Mutational analysis of a minibinder against ribosomal protein S17

The target was the 30S ribosomal protein S17 from an unclassified Pseudogymnoascus, possibly represented by a single domain. All structures and binding effects described here were computed, and none was measured.

Target sequence: MSAPQQSRVINAVVLTAGLMEKTVKVRVGGQKWNKHVRKYFNHPKTYLVHDPRSSLRAGDIIEISSGWRVSKSVRHVVSRIIAPFGEPIEARPSVMTEVELLEERRKKKEAKDLRRGKTGTEEVIVESA

Starting binder, 71 residues: GPGEPPSRAEHIELMKDMFRAMSRENLGDRVDADDPEMIAAANQFVAESMAEAEGMSPEQKAAFLAELNNQ

Folding the sequences together gives this model.
């Protein structure tokens, strides 16, 4: 298995929170130039973003990272809160860091691999503590 | 404690700044902040985002957008 792809960060506004478990909807904006019409066009996009500790609230300005595959529809994870809306940051669960998220994935994979070893031909795990 | 949390007006300005920064990335050139089309686009982005975030009715959103456009 290859390592995760290098992620990119972008800014977004949280549109809805609390409607889906540990997932928020965000809007990313910006104009693009259309050279054929010679006019600027709004180019808004919405994404579903993984918020594993439910740290986000509607209206927040946040940074999200791409290159994740949390589920079929969720390809971004919150990396930090740029500006909280309403509830102050200190009143919220802390945003899960990339290190914490990767460690969770490692532990989940490790537990799954041990389970497969116990249900198939048993293998001694060399150098396992 | 020290420091005040951002006011709603300050939060709106941060959203406009975010929109302009993304537009600058998309266009590859420096964005003219005084361009009426850029101002209107930023106001529309703020109105749509805040209307959804605060659960505004269509009438409230229209009034909010009119307020932004009259600044």
């Amino acid at each position: 298995m290859s390592a995760p792809q290098q992620s990119r960060v972008i800014n977004a506004v949280v549109l809805t929170a609390g409607l889906m478990e540990k997932t928020v909807k965000v809007r990313v904006g910006g104009q693009k130039w259309n050279k054929h019409v010679r006019k600027y066009f709004n180019h808004p996009k919405t994404y579903l973003v993984h918020d594993p500790r439910s740290s986000l609230r509607a209206g927040d300005i946040i940074e999200i990272s791409s290159g994740w595959r949390v589920s079929k529809s969720v390809r971004h994870v919150v990396s930090r809160i740029i500006a909280p809306f309403g509830e102050p940051i200190e009143a919220r669960p802390s945003v899960m860091t990339e290190v914490e998220l990767l460690e969770e994935r490692r532990k989940k994979k490790e537990a799954k691999d041990l389970r497969r070893g116990k249900t198939g031909t048993e293998e001694v795990i060399v150098e396992s503590a | 404690g020290p420091g005040e949390p951002p006011s709603r007006a300050e939060h709106i300005e941060l959203m406009k700044d975010m929109f302009r920064a993304m537009s600058r990335e998309n266009l590859g050139d420096r964005v003219d902040a005084d361009d009426p089309e850029m101002i209107a686009a930023a106001n529309q982005f703020v109105a749509e985002s805040m209307a959804e975030a605060e659960g505004m009715s269509p009438e409230q959103k229209a009034a909010f957008l009119a307020e932004l456009n009259n600044q």

The site consisted mainly of β-strands and had a largely nonpolar region formed by target V13, L15, A58 and I61, together with F85 in a loop. Nearby were the basic K25 and R27, the glycines G29 and G30, and Q31, Y40, F41 and N42. The binder met this surface with two helices, the first bearing H11, M15, M18 and F19, and the second F45, S49 and E52. Each mutant was compared with its parent, the best design at that stage.

(1) The first mutant combined M22N, E48H and S49T, and its predicted binding was diminished. In helix 1, N22 replaced the methionine's contact with target G29 by a hydrogen bond to that residue's backbone. In helix 2, H48 only grazed target R27, as the glutamate had, while T49 reached target L15 in addition to V13. These contacts did not explain the decline, and the parent was retained.

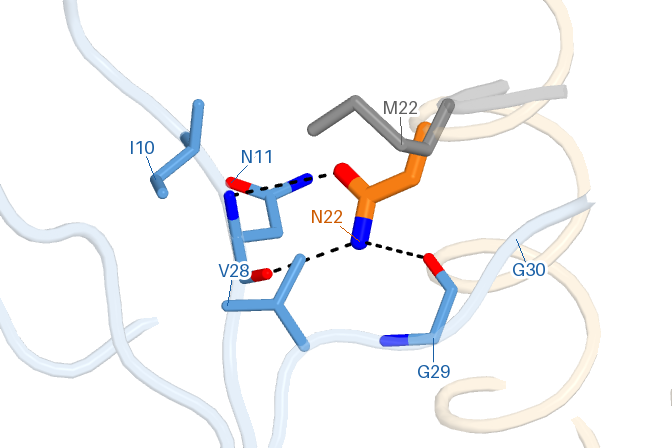
M22N near target N11, V28, G29 and G30, with the old side chain in gray, the new one in orange and target residues in blue. Throughout, dashed lines are the polar contacts of just the one model drawn; the text follows the consensus of the predictions, so the two can differ.

(2) The binder with M18L, F19T and D35L was expected to bind far less avidly than the parent. L18 kept target N11 and gained I61 but lost A12 and V13. F19 had covered target G29, G30 and Q31, whereas T19 made no lasting contact, nor did L35 in the loop. Uncovering the flat glycine surface was a plausible cause, although no mutation was isolated.

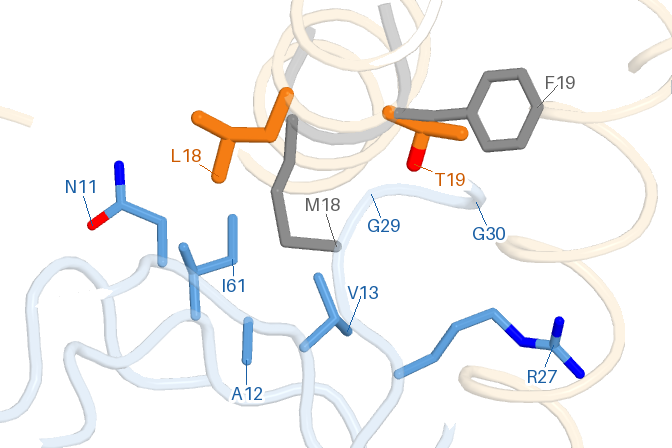
M18L and F19T with target N11, A12, V13, R27, G29, G30 and I61.

(3) I judged E37N neutral for predicted binding. This helix 2 glutamate had only brushed target Q31 and Y40, and the asparagine formed a backbone hydrogen bond with Q31. A bond at the margin of the site may gain little over one to water, and the mutation was not kept.

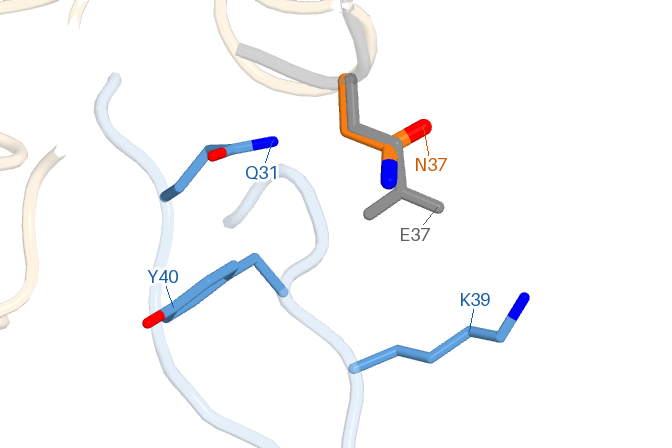
E37N with target Q31, K39 and Y40.

(4) F19Y, M38V and E52R were examined together, and modelled binding fell sharply. Y19 preserved the phenylalanine's contacts and added hydrogen bonds to target N42 and the G30 backbone, while the shorter V38 largely withdrew from target Q31. R52 still lay against target L15 but lost the glutamate's salt bridges with K25 and R27. A positive charge beside these basic residues seemed the likeliest liability, though the other mutations may have contributed.

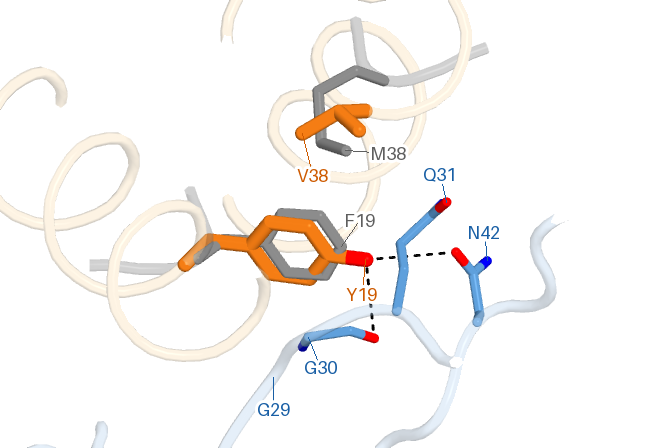
F19Y and M38V with target G29, G30, Q31 and N42.

(5) The E48D mutant was predicted to bind about as avidly as the parent. Both acids made only glancing contact with target R27, so shortening the side chain apparently cost little. The parent was unchanged.

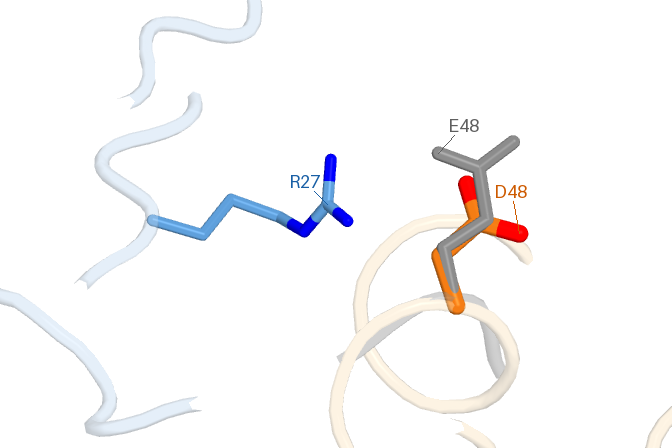
E48D beside target R27.

(6) E25L also counted as neutral for computed binding. Neither residue at this helix 1 position engaged the target consistently, leaving the leucine no evident surface to bury. Binder M22 gained contact with target V28 without apparent benefit, and the mutation was set aside.

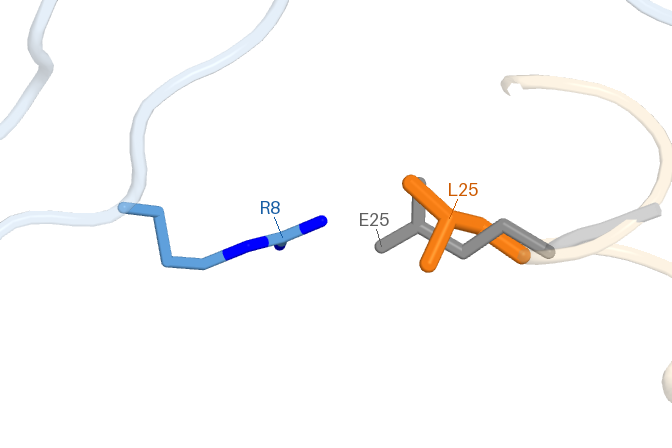
E25L and target R8.

(7) With M22S, predicted binding was essentially unaffected. The methionine had rested on target G29, whereas the serine only skirted G29 and G30. The long nonpolar side chain therefore seemed to contribute little, but its removal offered no advantage and was not adopted.

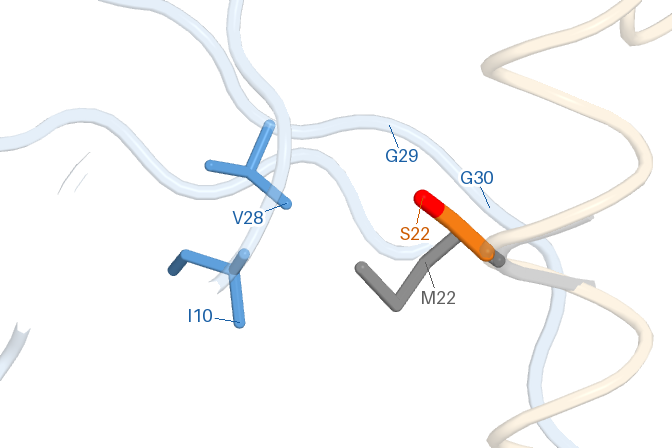
M22S with target I10, V28, G29 and G30.

(8) The binder with A41L was expected to bind more avidly than the parent. In helix 2, the alanine had touched target Q31, while the leucine lay against target Y40, F41 and N42 and made a backbone hydrogen bond with N42. Binder F19 shifted from target G30 and Q31 to N42, and binder M18 gained target I61. The larger side chain probably buried a partly aromatic patch beyond the reach of alanine. This mutant became the parent.

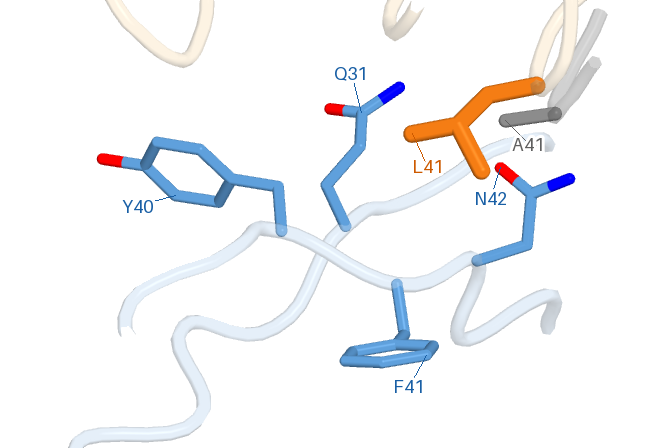
A41L with target Q31, Y40, F41 and N42.

(9) I counted H11M a heavy loss for predicted binding. In helix 1, the histidine had lain against target I61, A83 and F85 while hydrogen-bonding to the G59 backbone. Methionine kept the nonpolar contacts and added target P84, but could not supply that bond. Binder M18 and F19 also lost target I61 and N42, respectively. The histidine thus appeared to provide a polar anchor that additional nonpolar contact could not replace.

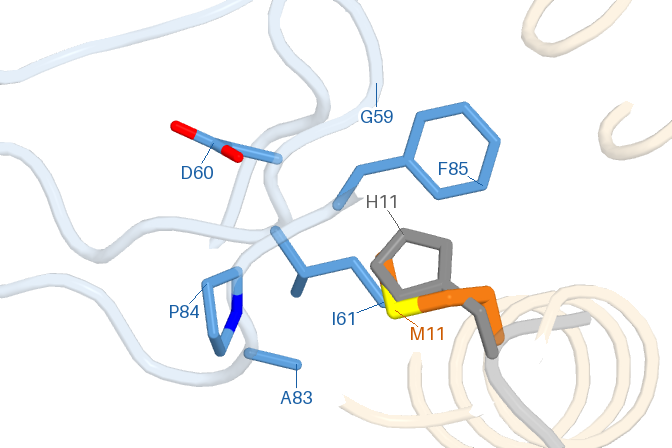
H11M with target G59, D60, I61, A83, P84 and F85.

(10) M22N was next examined alone, and modelled binding was unaffected. As in mutant 1, a hydrogen bond to the target G29 backbone replaced the methionine's contact. This suggested that the earlier decline involved E48H, S49T or the combination, although the parents differed. The mutant was not carried forward.

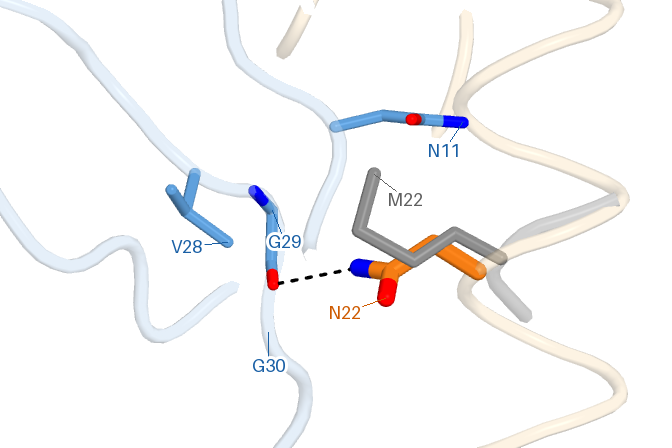
M22N with target N11, V28, G29 and G30.

(11) The N26Q mutant was predicted to bind about as well as the parent. In this background, the helix 1 asparagine only grazed target G29 and Q31, whereas the longer glutamine hydrogen-bonded to the G29 backbone. Binder F19 also regained target Q31. These additions were evidently insufficient, and the parent remained.

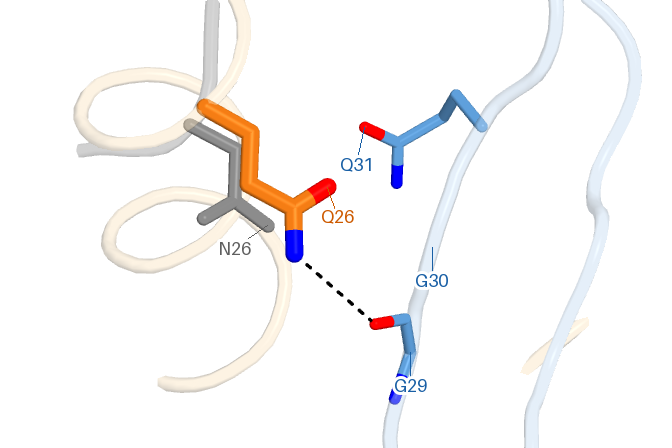
N26Q with target G29, G30 and Q31.

(12) I judged the combination of M22N, N26Q and F45E a gain for predicted binding. F45 had lain over target V13, R27 and G29. E45 instead formed a salt bridge with R27, hydrogen-bonded to Q31 and the G30 backbone, and touched N42. Binder N22 now bonded to the backbone of target N11 and V28, and binder Q26 to that of Q31. Binder F19 moved onto target V13, R27 and V28, partly taking the place of the lost ring, while binder E52 gave up its bridge to R27.

Because M22N and N26Q had each been neutral on this parent, F45E was the likeliest source of the gain, perhaps by satisfying polar groups that phenylalanine could not. It was never tested alone, however, so cooperation remained possible. All three mutations passed into the new parent.

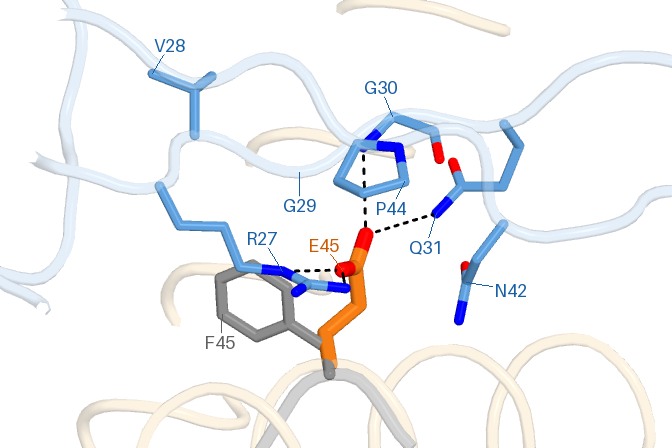
F45E with target R27, V28, G29, G30, Q31, N42 and P44.

(13) N22S left computed binding about the same. The serine lost the bonds to the target N11 and V28 backbone and only brushed G29, while binder Q26 switched its bond from target Q31 to G29. The asparagine's bonds thus appeared dispensable, though N22 stayed in the parent.

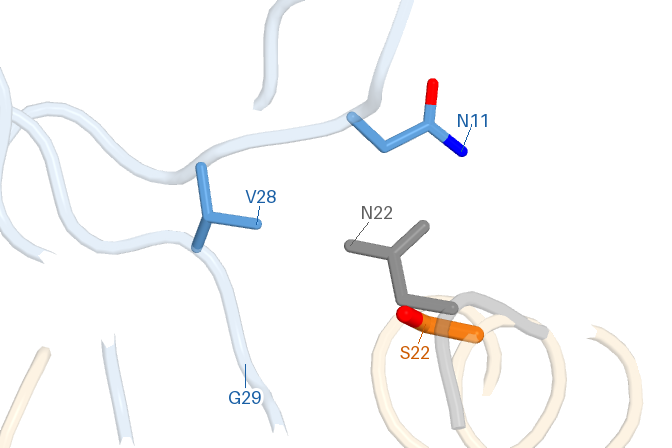
N22S with target N11, V28 and G29.

(14) The binder with M15L was expected to match the parent in avidity. Leucine lay against target V13 and I61 just as methionine had, although binder S49 lost V13. Either medium-sized nonpolar side chain seemed to suit this patch, and M15 was retained.

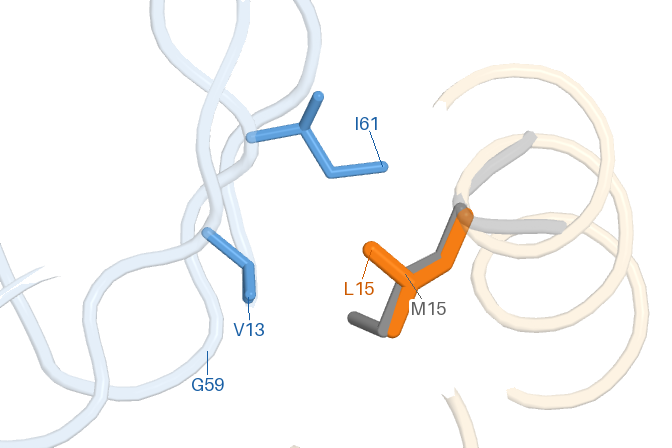
M15L with target V13, G59 and I61.

(15) S49W was a severe setback for predicted binding. The serine had touched target V13, and the tryptophan added L15, G59 and a hydrogen bond to the V14 backbone. Elsewhere, binder E45 lost its salt bridge with target R27, binder H11 lost target A83, and binder M38 lost target Y40. The bulky ring probably displaced the helices, costing more than its own contacts returned.

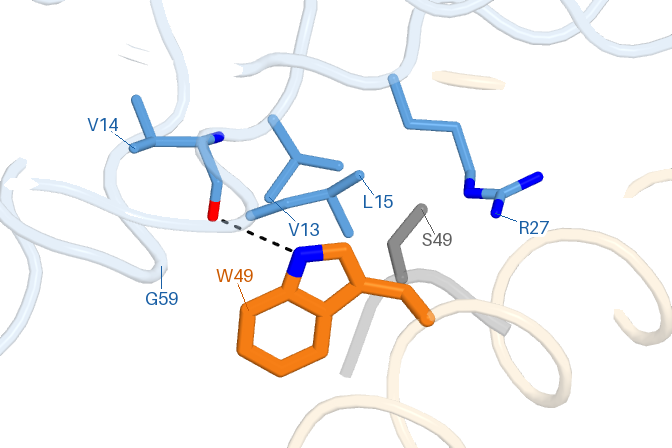
S49W with target V13, V14, L15, R27 and G59.

(16) E37L, L41F and E45R were examined together, and modelled binding was greatly diminished. Position 37 remained marginal. The new phenylalanine kept the leucine's neighbours and added target Q31, but lacked the backbone bond with N42. R45 lay against target R27, G29 and P44 and bonded to N42, forfeiting the glutamate's salt bridge and its bonds to G30 and Q31. Binder E48 took up a bridge to target R27, while binder E52 lost its own to K25. As in mutant 4, charge reversal near R27 was a plausible but unisolated cause.

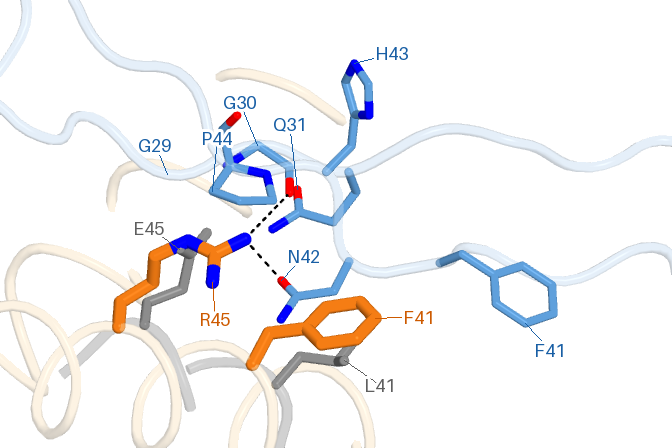
E45R and L41F with target G29, G30, Q31, F41, N42, H43 and P44.

(17) The binder with N22L, L27A and E54T was predicted to bind less avidly than the parent. L22 touched target G29 in place of the asparagine's backbone bonds, while A27 and T54 kept their contacts with target Y40 and F85, respectively. Binder F19 lost target R27 and V28, and binder M18 exchanged target I61 for V13. Since serine had been tolerated at position 22, the missing bonds were an unlikely sole explanation; disturbed packing of helix 1 may have mattered more. The parent was retained.

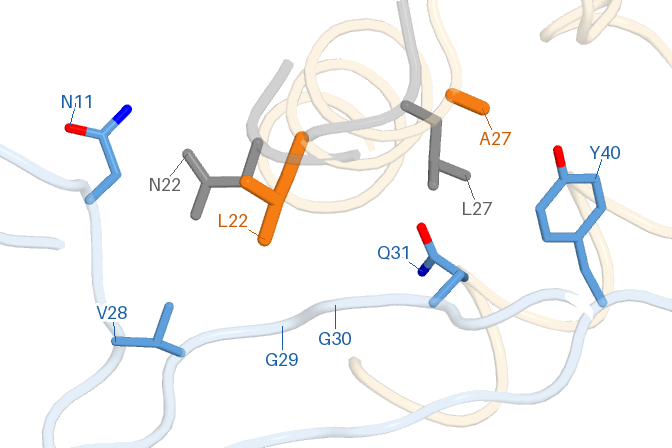
N22L and L27A with target N11, V28, G29, G30, Q31 and Y40.

(18) I rated E54K neutral for computed binding. Both residues at this helix 2 position rested on target F85, presumably through the aliphatic part of the side chain. Charge seemed unimportant beside this uncharged ring, and the mutation was not kept.

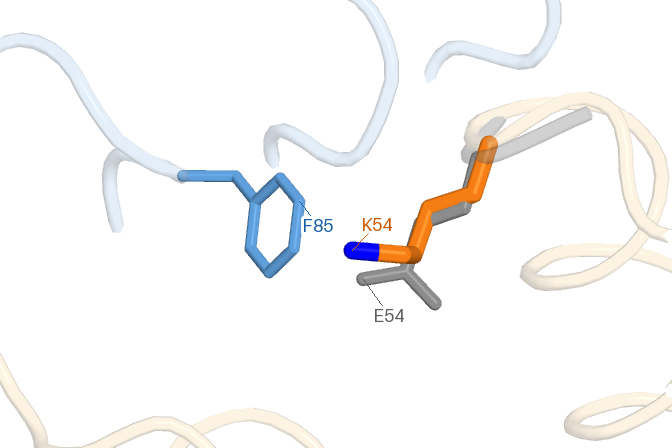
E54K beside target F85.

(19) With Q26S, predicted binding was little changed. The serine lost the glutamine's bond to the target Q31 backbone and made no persistent contact of its own, suggesting that this bond contributed little. Q26 remained in the parent.

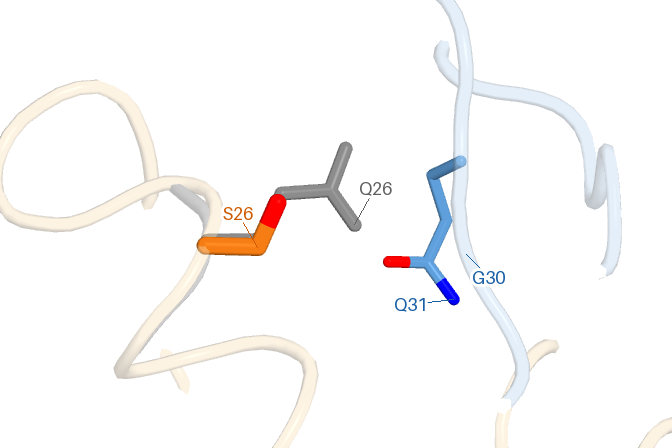
Q26S with target G30 and Q31.

The best design overall was mutant 12, which carried M22N, N26Q, A41L and F45E. It was predicted to bind far better than the starting design, and its interface was modelled with confidence.

Final sequence: GPGEPPSRAEHIELMKDMFRANSREQLGDRVDADDPEMIALANQEVAESMAEAEGMSPEQKAAFLAELNNQ

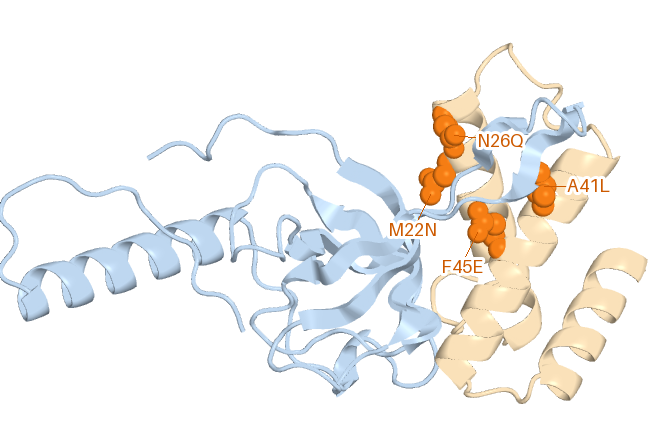
The final complex, with the target in pale blue, the binder in pale orange and the side chains that differ from the start as orange spheres.

Taken together, the predictions favored a binder with nonpolar packing supported by well-placed polar groups. The clearest evidence, from single mutations, was for histidine at position 11, bonded to the target G59 backbone, and leucine at position 41, against target Y40, F41 and N42. Methionine or leucine served at position 15 over target V13 and I61. The best design also kept M18 beside target N11, A12 and I61, and F19 across target V13 and R27 to G29, although these were varied only in combinations. With the same caveat, the predictions favored glutamates at positions 45 and 52, facing target R27 and K25, and a small residue at position 49.

The predictions argued against methionine in place of H11, a bulky ring at position 49 and, less certainly, a small residue at position 19 or arginine opposite the target's basic pair. Positions 22, 25, 26, 37, 48 and 54 tolerated the single substitutions tried. Additional contacts there or elsewhere did not guarantee stronger predicted binding, and seemed of least value when they came at the expense of the histidine anchor or the salt bridges.